# Nanobody mutations against a bacterial SIS domain-containing protein

Target, the SIS domain-containing protein: QQLMVIGRGAGFAIAQEAALKLKETSAIQAEAFSSAEVRHGPMALIGDNYPLLVFAPRGAEQAGLLSLAADMRQRGASVLLAAPDDITERDLTL

Starting nanobody, numbered sequentially along the chain: QVQLQESGGGLVQPGGSLRLSCAASGTTISNNAMGWYRQAPGKERELVASIFSNGFTLYAESVEGRFTISRDNVKNTLYLQMNSLKPEDTAMYYCRDLNTRSWGQGTQVTVSS

Modelled complex:
């Protein structure tokens, strides 16, 4: 079982901490990736209901993270987007 | 066309239990991330629990240890087992398919003496 946890900048630190907690508390393999790493490497492997957790806090990288979440959904991934309360497409409020 | 229909809500005393059901059609919930949300009067709708296709679950801090999300892939039905209910859990509860971003109509849970 795999779960990709995605962030960038401040969101990357959040993603790393979340992935570590998930590995410690569950039997699921959770790895933190930056949005750049996803677009340059494993993006071809993402689709067909692949589980993603995306952290998009306020900041310069937010727009790119929101765009990535939308792209992954279009590819068929199962995306849970964590973002501040002013982001209407969020699934979880940061 | 995705349809999500919640049931199982009701009036319950503090410390009691309820099991919510969400029957899905037009989507295969085993392939998707699914979630339960709630909205209390005067508050924003908030995620309570979610389950990914691989079985991974996330819970809000306020319900962890008391609520359990699960699913029956044969019946295409999502569940929320709610134990040790508190007045603060009073809300309209909604099922959501996070892939299709579809919502159910909601089922009312009221925890009161």
């Amino acid at each position: 079982q795999q779960l990709m946890v995605i962030g960038r900048g401040a969101g990357f630190a959040i993603a790393q901490e979340a992935a570590l907690k998930l590995k410690e508390t569950s039997a699921i393999q959770a790895e933190a990736f930056s949005s750049a790493e996803v677009r340059h490497g494993p993006m071809a492997l993402i689709g067909d209901n692949y589980p993603l957790l995306v952290f998009a806090p306020r900041g310069a990288e937010q727009a790119g993270l929101l765009s990535l979440a939308a792209d992954m959904r279009q590819r068929g991934a199962s995306v849970l987007l964590a973002a501040p309360d002013d982001i209407t497409e969020r699934d979880l409020t940061l | 066309q995705v349809q999500l229909q919640e049931s199982g809500g009701g009036l319950v005393q503090p410390g009691g239990s309820l099991r919510l059901s969400c029957a899905a059609s037009g989507t295969t919930i085993s392939n998707n991330a699914m979630g339960w949300y709630r909205q209390a009067p005067g508050k924003e709708r908030e995620l309570v629990a979610s389950i990914f296709s691989n079985g991974f679950t996330l819970y809000a801090e306020s319900v962890e240890g008391r609520f359990t999300i699960s699913r029956d892939n044969v019946k295409n039905t999502l569940y929320l087992q709610m134990n040790s209910l508190k007045p603060e859990d009073t809300a309209m509860y909604y099922c959501r398919d996070l892939n299709t971003r579809s919502w159910g109509q909601g089922t009312q849970v009221t925890v009161s003496s």

All structures and binding effects described here are computed predictions, not measurements.

## The CDR2 and CDR3 loops

Q: What happens when the binder's CDR3 takes two mutations, asparagine 99 to serine and arginine 101 to glycine?

A: The variant scores below the parent sequence and has no reliable predicted placement. In the parent, Asn99 hydrogen-bonds to the target's Ser78, while Arg101 forms a salt bridge with the target's Asp91 and bonds to its Glu89 backbone. Shortening either side chain could remove useful polar contacts.

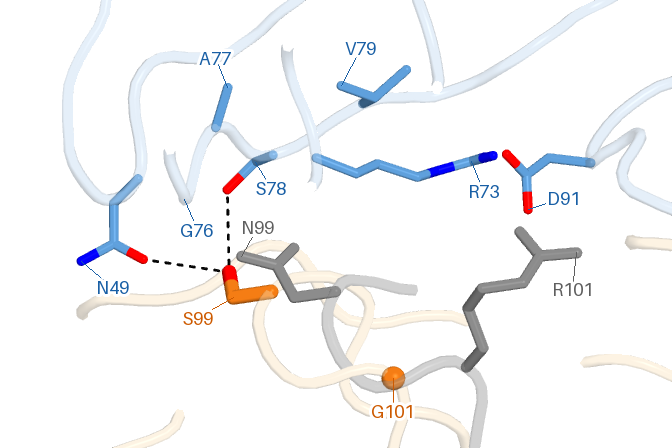
Asparagine 99 to serine and arginine 101 to glycine near target Ser78, Arg73 and Asp91, with old side chains gray, new ones orange and target residues blue. These views use one predicted model apiece and draw its polar contacts as dashes; the text counts only contacts that most of the models share.

Q: How does phenylalanine 52 to leucine, in CDR2, fare with asparagine 99 to threonine?

A: This pair scores below the parent, and its binding mode is uncertain. Phe52 lies against the target's Leu3, Pro51, Ser78 and Leu80. Leucine may cover that largely nonpolar patch less fully, but the threonine could also be responsible.

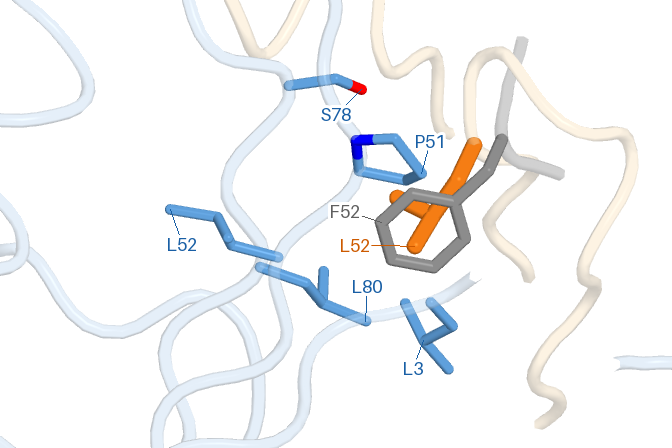
Phenylalanine 52 to leucine beside target Leu3, Pro51, Ser78 and Leu80.

Q: What does threonine 57 to serine do in CDR2?

A: It scores level with the parent, which is retained. Neither side chain touches the target consistently, so removing a methyl group seems to matter little.

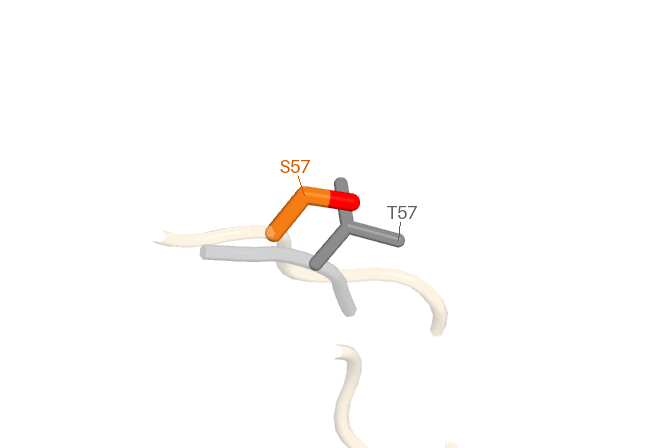
Threonine 57 to serine, with no target residue near enough to draw.

Q: And leucine 58 to tryptophan with asparagine 99 to threonine?

A: The result scores below the parent, without a dependable docking position. Leu58, in CDR2, rests against the target's Leu53, where tryptophan may be too bulky. Thr99 has now appeared in two lower-scoring variants, though never alone.

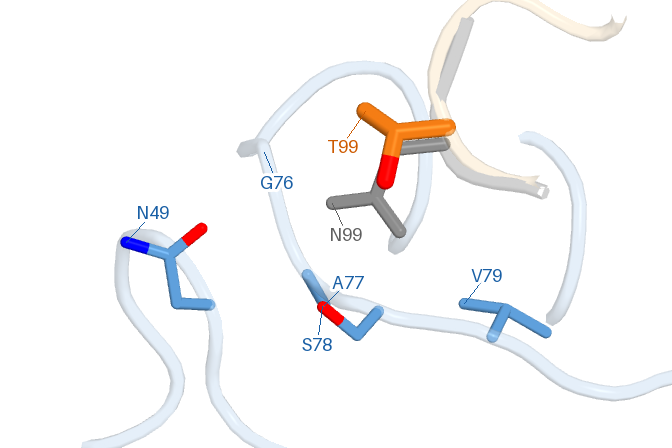
Asparagine 99 to threonine near target Asn49, Ser78 and Val79.

## Around the target's Ser78, Leu80 and Asp91

Q: What comes of alanine 33 to leucine, in CDR1, with asparagine 99 to aspartate?

A: The variant scores above the parent and replaces it. Ala33 only grazes the target's Ser78, whereas Leu33 sits against both Ser78 and Leu80, plausibly filling a gap. Asp99, similar in shape to asparagine, keeps the hydrogen bond to Ser78. The gain comes although the binder's Tyr37 loses its packing with target Asp91, and Arg101 its bond to target Glu89.

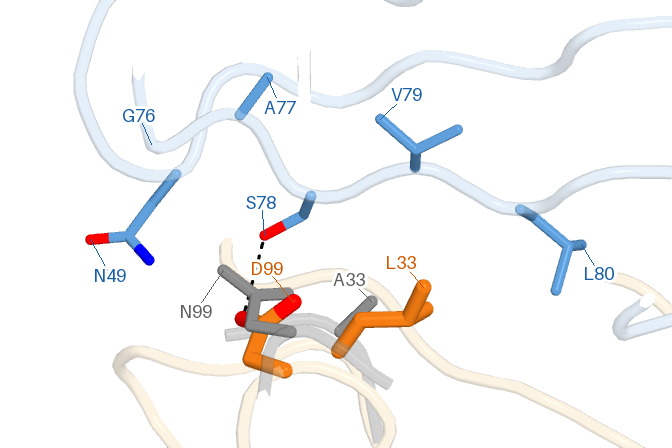
Alanine 33 to leucine and asparagine 99 to aspartate beside target Ser78, Val79 and Leu80.

Q: Suppose leucine 33 to serine is combined with leucine 98 to tyrosine?

A: It scores far below the parent, and the modelled complex is unreliable. Small, polar serine probably cannot replace leucine against the target's Leu80. Tyrosine may also crowd the spot where CDR3's Leu98 meets the target's Asp91.

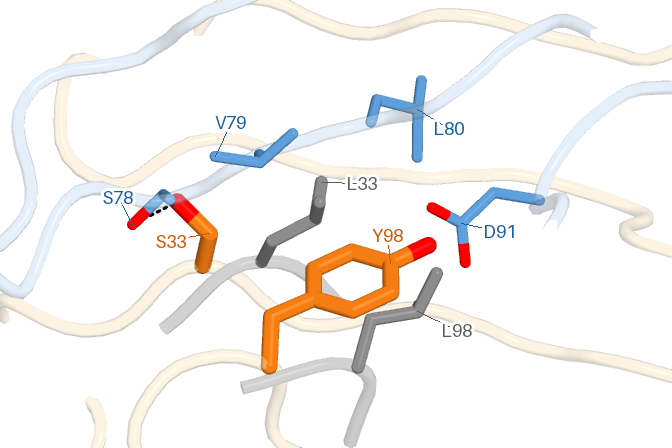
Leucine 33 to serine and leucine 98 to tyrosine near target Ser78, Leu80 and Asp91.

Q: What about threonine 57 to serine with leucine 98 to valine?

A: This combination scores above the parent, and both mutations carry forward. Ser57 still makes no lasting contact and was neutral alone, which points toward Val98. Yet valine only brushes the target's Val79 and Asp91, and the binder's Phe52 loses contact with target Leu80. The contacts do not explain the gain.

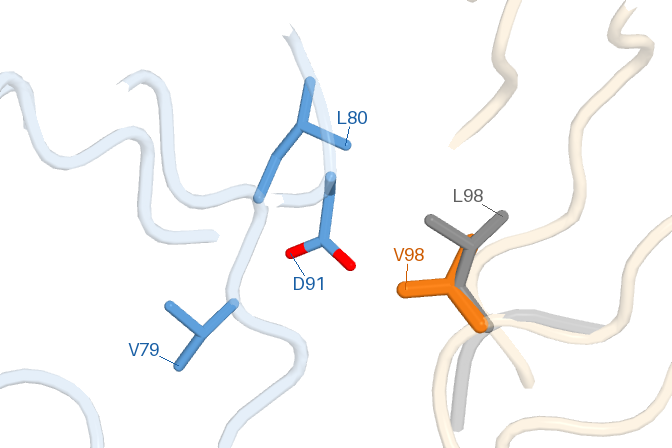
Leucine 98 to valine beside target Val79, Leu80 and Asp91.

Q: What follows from serine 53 to phenylalanine, in CDR2, plus arginine 96 to glutamate, in CDR3?

A: The variant scores below the parent. Phe53 trades a hydrogen bond to the target's Asn49 backbone for packing against Asn49 and Pro51. Glu96 turns a salt bridge with the target's Asp91 into a likely repulsion. Phe52 regains target Leu80, but framework Leu47 loses it, and Tyr37 loses its bond to the Asp91 backbone. Either mutation could account for the drop.

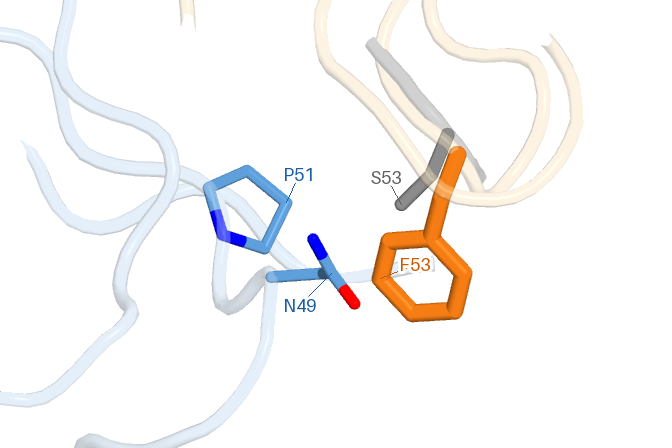
Serine 53 to phenylalanine beside target Asn49 and Pro51.

Q: How do aspartate 99 to glycine and arginine 101 to aspartate compare with the parent?

A: Together they score far below it, leaving the nanobody's position in doubt. Glycine has no side chain to bond with the target's Ser78. Asp101 might suit the target's nearby Arg73, but it puts negative charge where arginine paired with the target's Asp91.

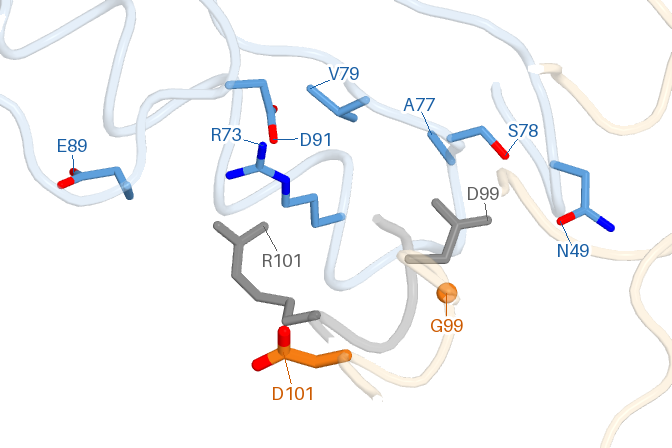
Aspartate 99 to glycine and arginine 101 to aspartate near target Arg73, Ser78 and Asp91.

## CDR1, CDR2 and their neighbours

Q: What is the effect of asparagine 31 to threonine in CDR1?

A: It scores about the same as the parent and is not adopted. Position 31 bonds to the target's Asn49 through its own backbone, which threonine supplies equally well.

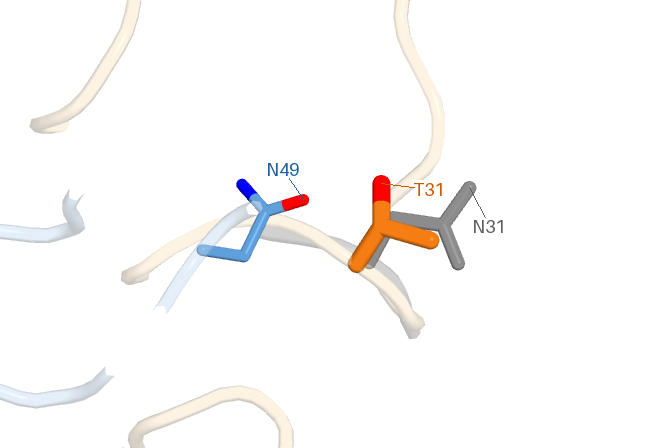
Asparagine 31 to threonine beside target Asn49.

Q: What does serine 50 to aspartate do in CDR2?

A: The variant scores far below the parent, with no trustworthy bound arrangement. Ser50 lightly touches the target's Leu80. Aspartate probably brings a charge into nonpolar surroundings that cannot make up for the water it sheds.

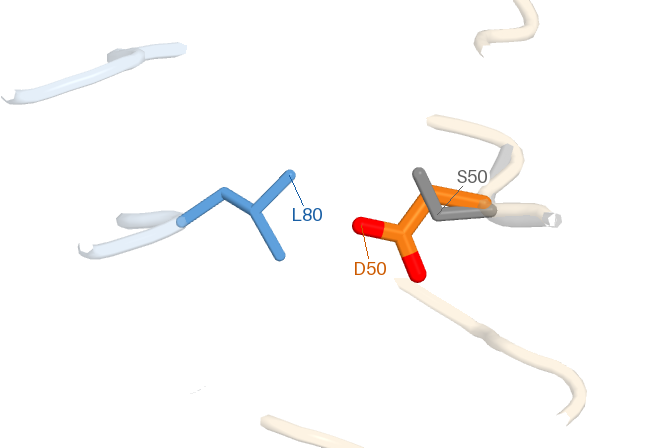
Serine 50 to aspartate near target Leu80, with the variant laid onto the earlier design's pose.

Q: And phenylalanine 52 to lysine?

A: This scores far below the parent, and the prediction finds no convincing placement. The parent's ring contacts the target's Leu3, Pro51, Leu52 and Ser78. Flexible, charged lysine seems poorly matched to that mostly hydrophobic surface.

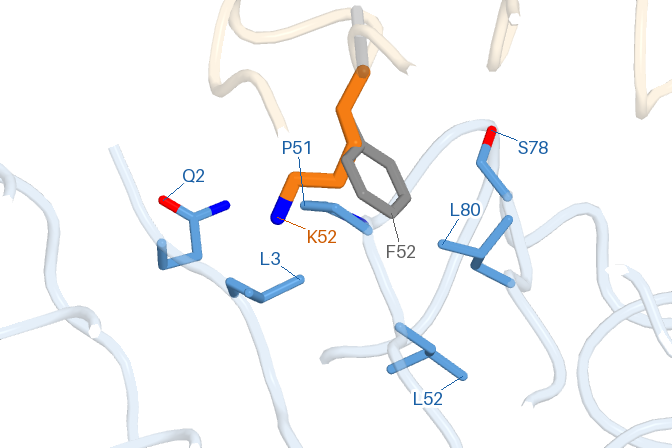
Phenylalanine 52 to lysine near target Leu3, Pro51, Leu52 and Ser78, with the variant laid onto the earlier design's pose.

Q: How does leucine 33 to threonine fare alongside aspartate 99 to glutamine?

A: The pair scores far below the parent, and its docking is uncertain. Both parent residues meet the target's Ser78. Threonine may fall short of the target's Leu80, while the longer glutamine may misplace the hydrogen bond; their effects cannot be separated.

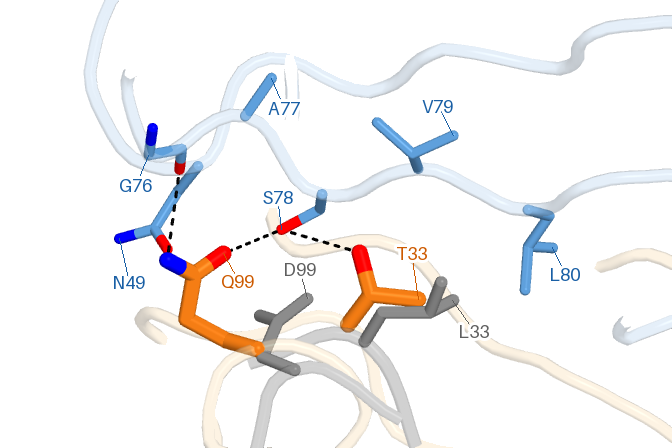
Leucine 33 to threonine and aspartate 99 to glutamine near target Ser78 and Leu80.

Q: What happens with phenylalanine 56 to glycine in CDR2?

A: It scores above the parent and becomes the new parent sequence. The ring lay against the target's Leu3, Leu22 and Ile28; glycine only skims these and Ser26. However, the binder's Phe52 recovers target Leu80, and its Asn54 reaches target Pro51 and shifts a hydrogen bond from the backbone of target Gln2 to that of Gln1. Less bulk or more flexibility may let the loop seat better.

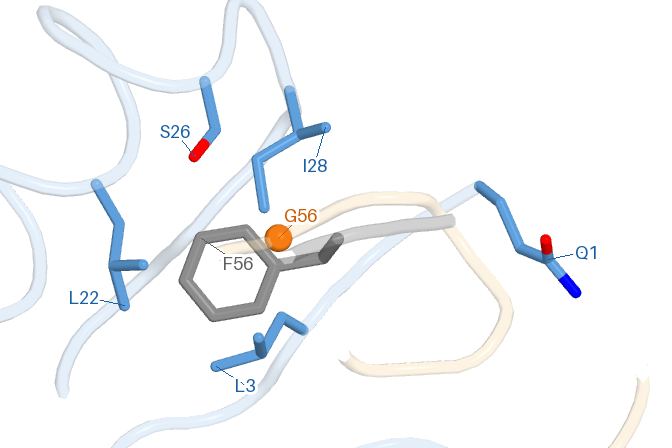
Phenylalanine 56 to glycine near target Leu3, Leu22, Ser26 and Ile28.

Q: On this parent, what does asparagine 31 to threonine do?

A: Again it scores level, and the parent stays. The backbone bond to the target's Asn49 persists. The binder's Asp99 also gains a bond to Asn49, without a clear predicted benefit.

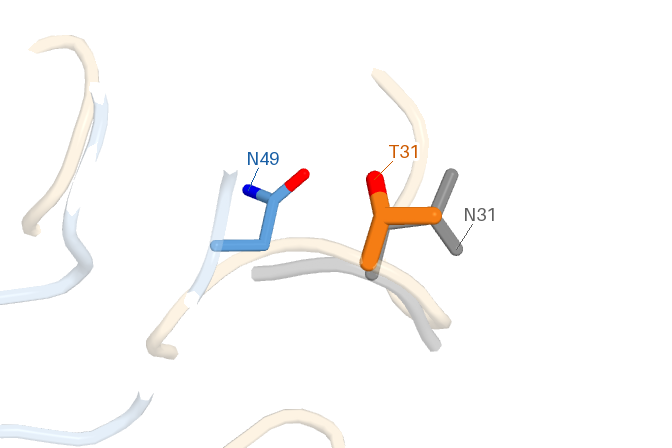
Asparagine 31 to threonine next to target Asn49.

Q: What about serine 50 to glycine with serine 57 to isoleucine?

A: The variant scores below the parent. Gly50 loses the light touch on the target's Leu80, while Ile57 keeps the backbone bond that Ser57 now makes to the target's Ser26. Phe52 loses target Ser78, and Asn54's bond returns from target Gln1 to Gln2. The loop may sit less well, through either mutation.

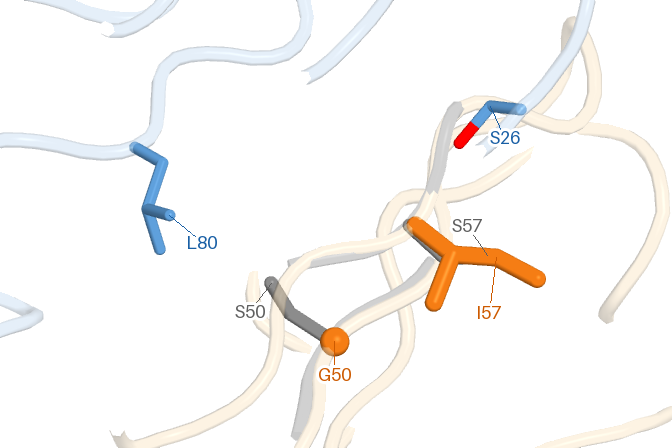
Serine 50 to glycine and serine 57 to isoleucine near target Leu80 and Ser26.

## Near the target's Arg73 and Ser78

Q: What results from arginine 101 to tyrosine?

A: It scores far below the parent. By now Arg101 shows no salt bridge, only proximity to the target's like-charged Arg73, which tyrosine just grazes. Elsewhere, the binder's Ser53 loses its bond to target Asn49, and Tyr37 bonds to the side chain of target Asp91 instead of its backbone. Local contacts do not explain the drop; arginine may help position the nanobody.

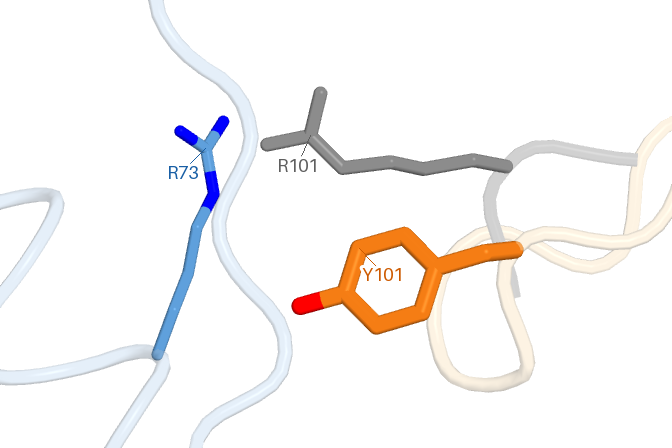
Arginine 101 to tyrosine beside target Arg73.

Q: And leucine 33 to alanine?

A: This reversal scores far below the parent. Alanine loses the target's Leu80 and keeps only a faint contact with Ser78. Made alone, the mutation shows that Leu33 matters to predicted binding, probably by filling that space.

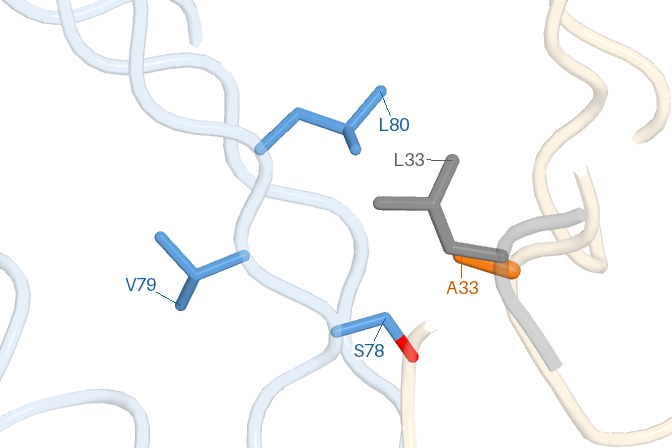
Leucine 33 to alanine near target Ser78, Val79 and Leu80.

## The whole interface

The best design carries alanine 33 to leucine, phenylalanine 56 to glycine, threonine 57 to serine, leucine 98 to valine and asparagine 99 to aspartate. It scores far above the starting nanobody, with a confidently predicted interface.

Final sequence: QVQLQESGGGLVQPGGSLRLSCAASGTTISNNLMGWYRQAPGKERELVASIFSNGGSLYAESVEGRFTISRDNVKNTLYLQMNSLKPEDTAMYYCRDVDTRSWGQGTQVTVSS

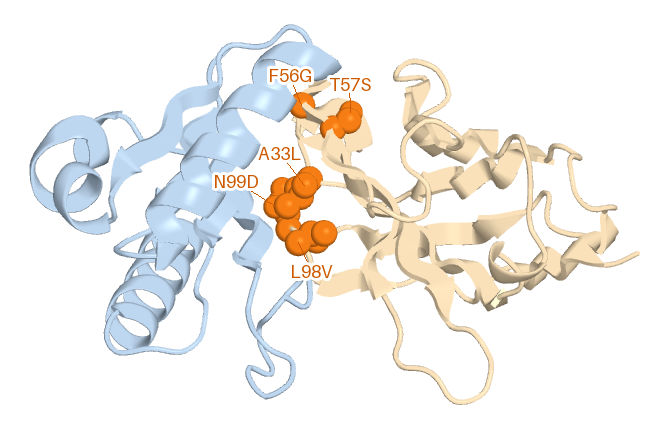
The final complex, with the target pale blue, the binder pale orange and side chains that differ from the start as orange spheres.

The predictions favor hydrophobic cover for the target's strands, especially from the binder's Leu33 and Phe52 around target Ser78 and Leu80, with binder Leu47 and Leu58 alongside. They favor small residues nearby: serine at binder position 50, glycine at 56 and, less certainly, valine at 98.

Polar contacts complete the modelled interface. The binder's Asp99 bonds to target Ser78, Ser53 to Asn49 and Asn54 to Gln1, while Arg96 and Tyr37 engage target Asp91. Framework Glu44 and Glu64 pair with target Arg90 and Lys21, though neither was varied. Arginine is favored at binder position 101, whereas 31 tolerates threonine.

The predictions argue against shrinking the binder's Leu33, adding charge at 50 or 52, or replacing Arg101. Acidic residues facing the target's Asp91 also look unfavorable, although that evidence comes only from paired mutations.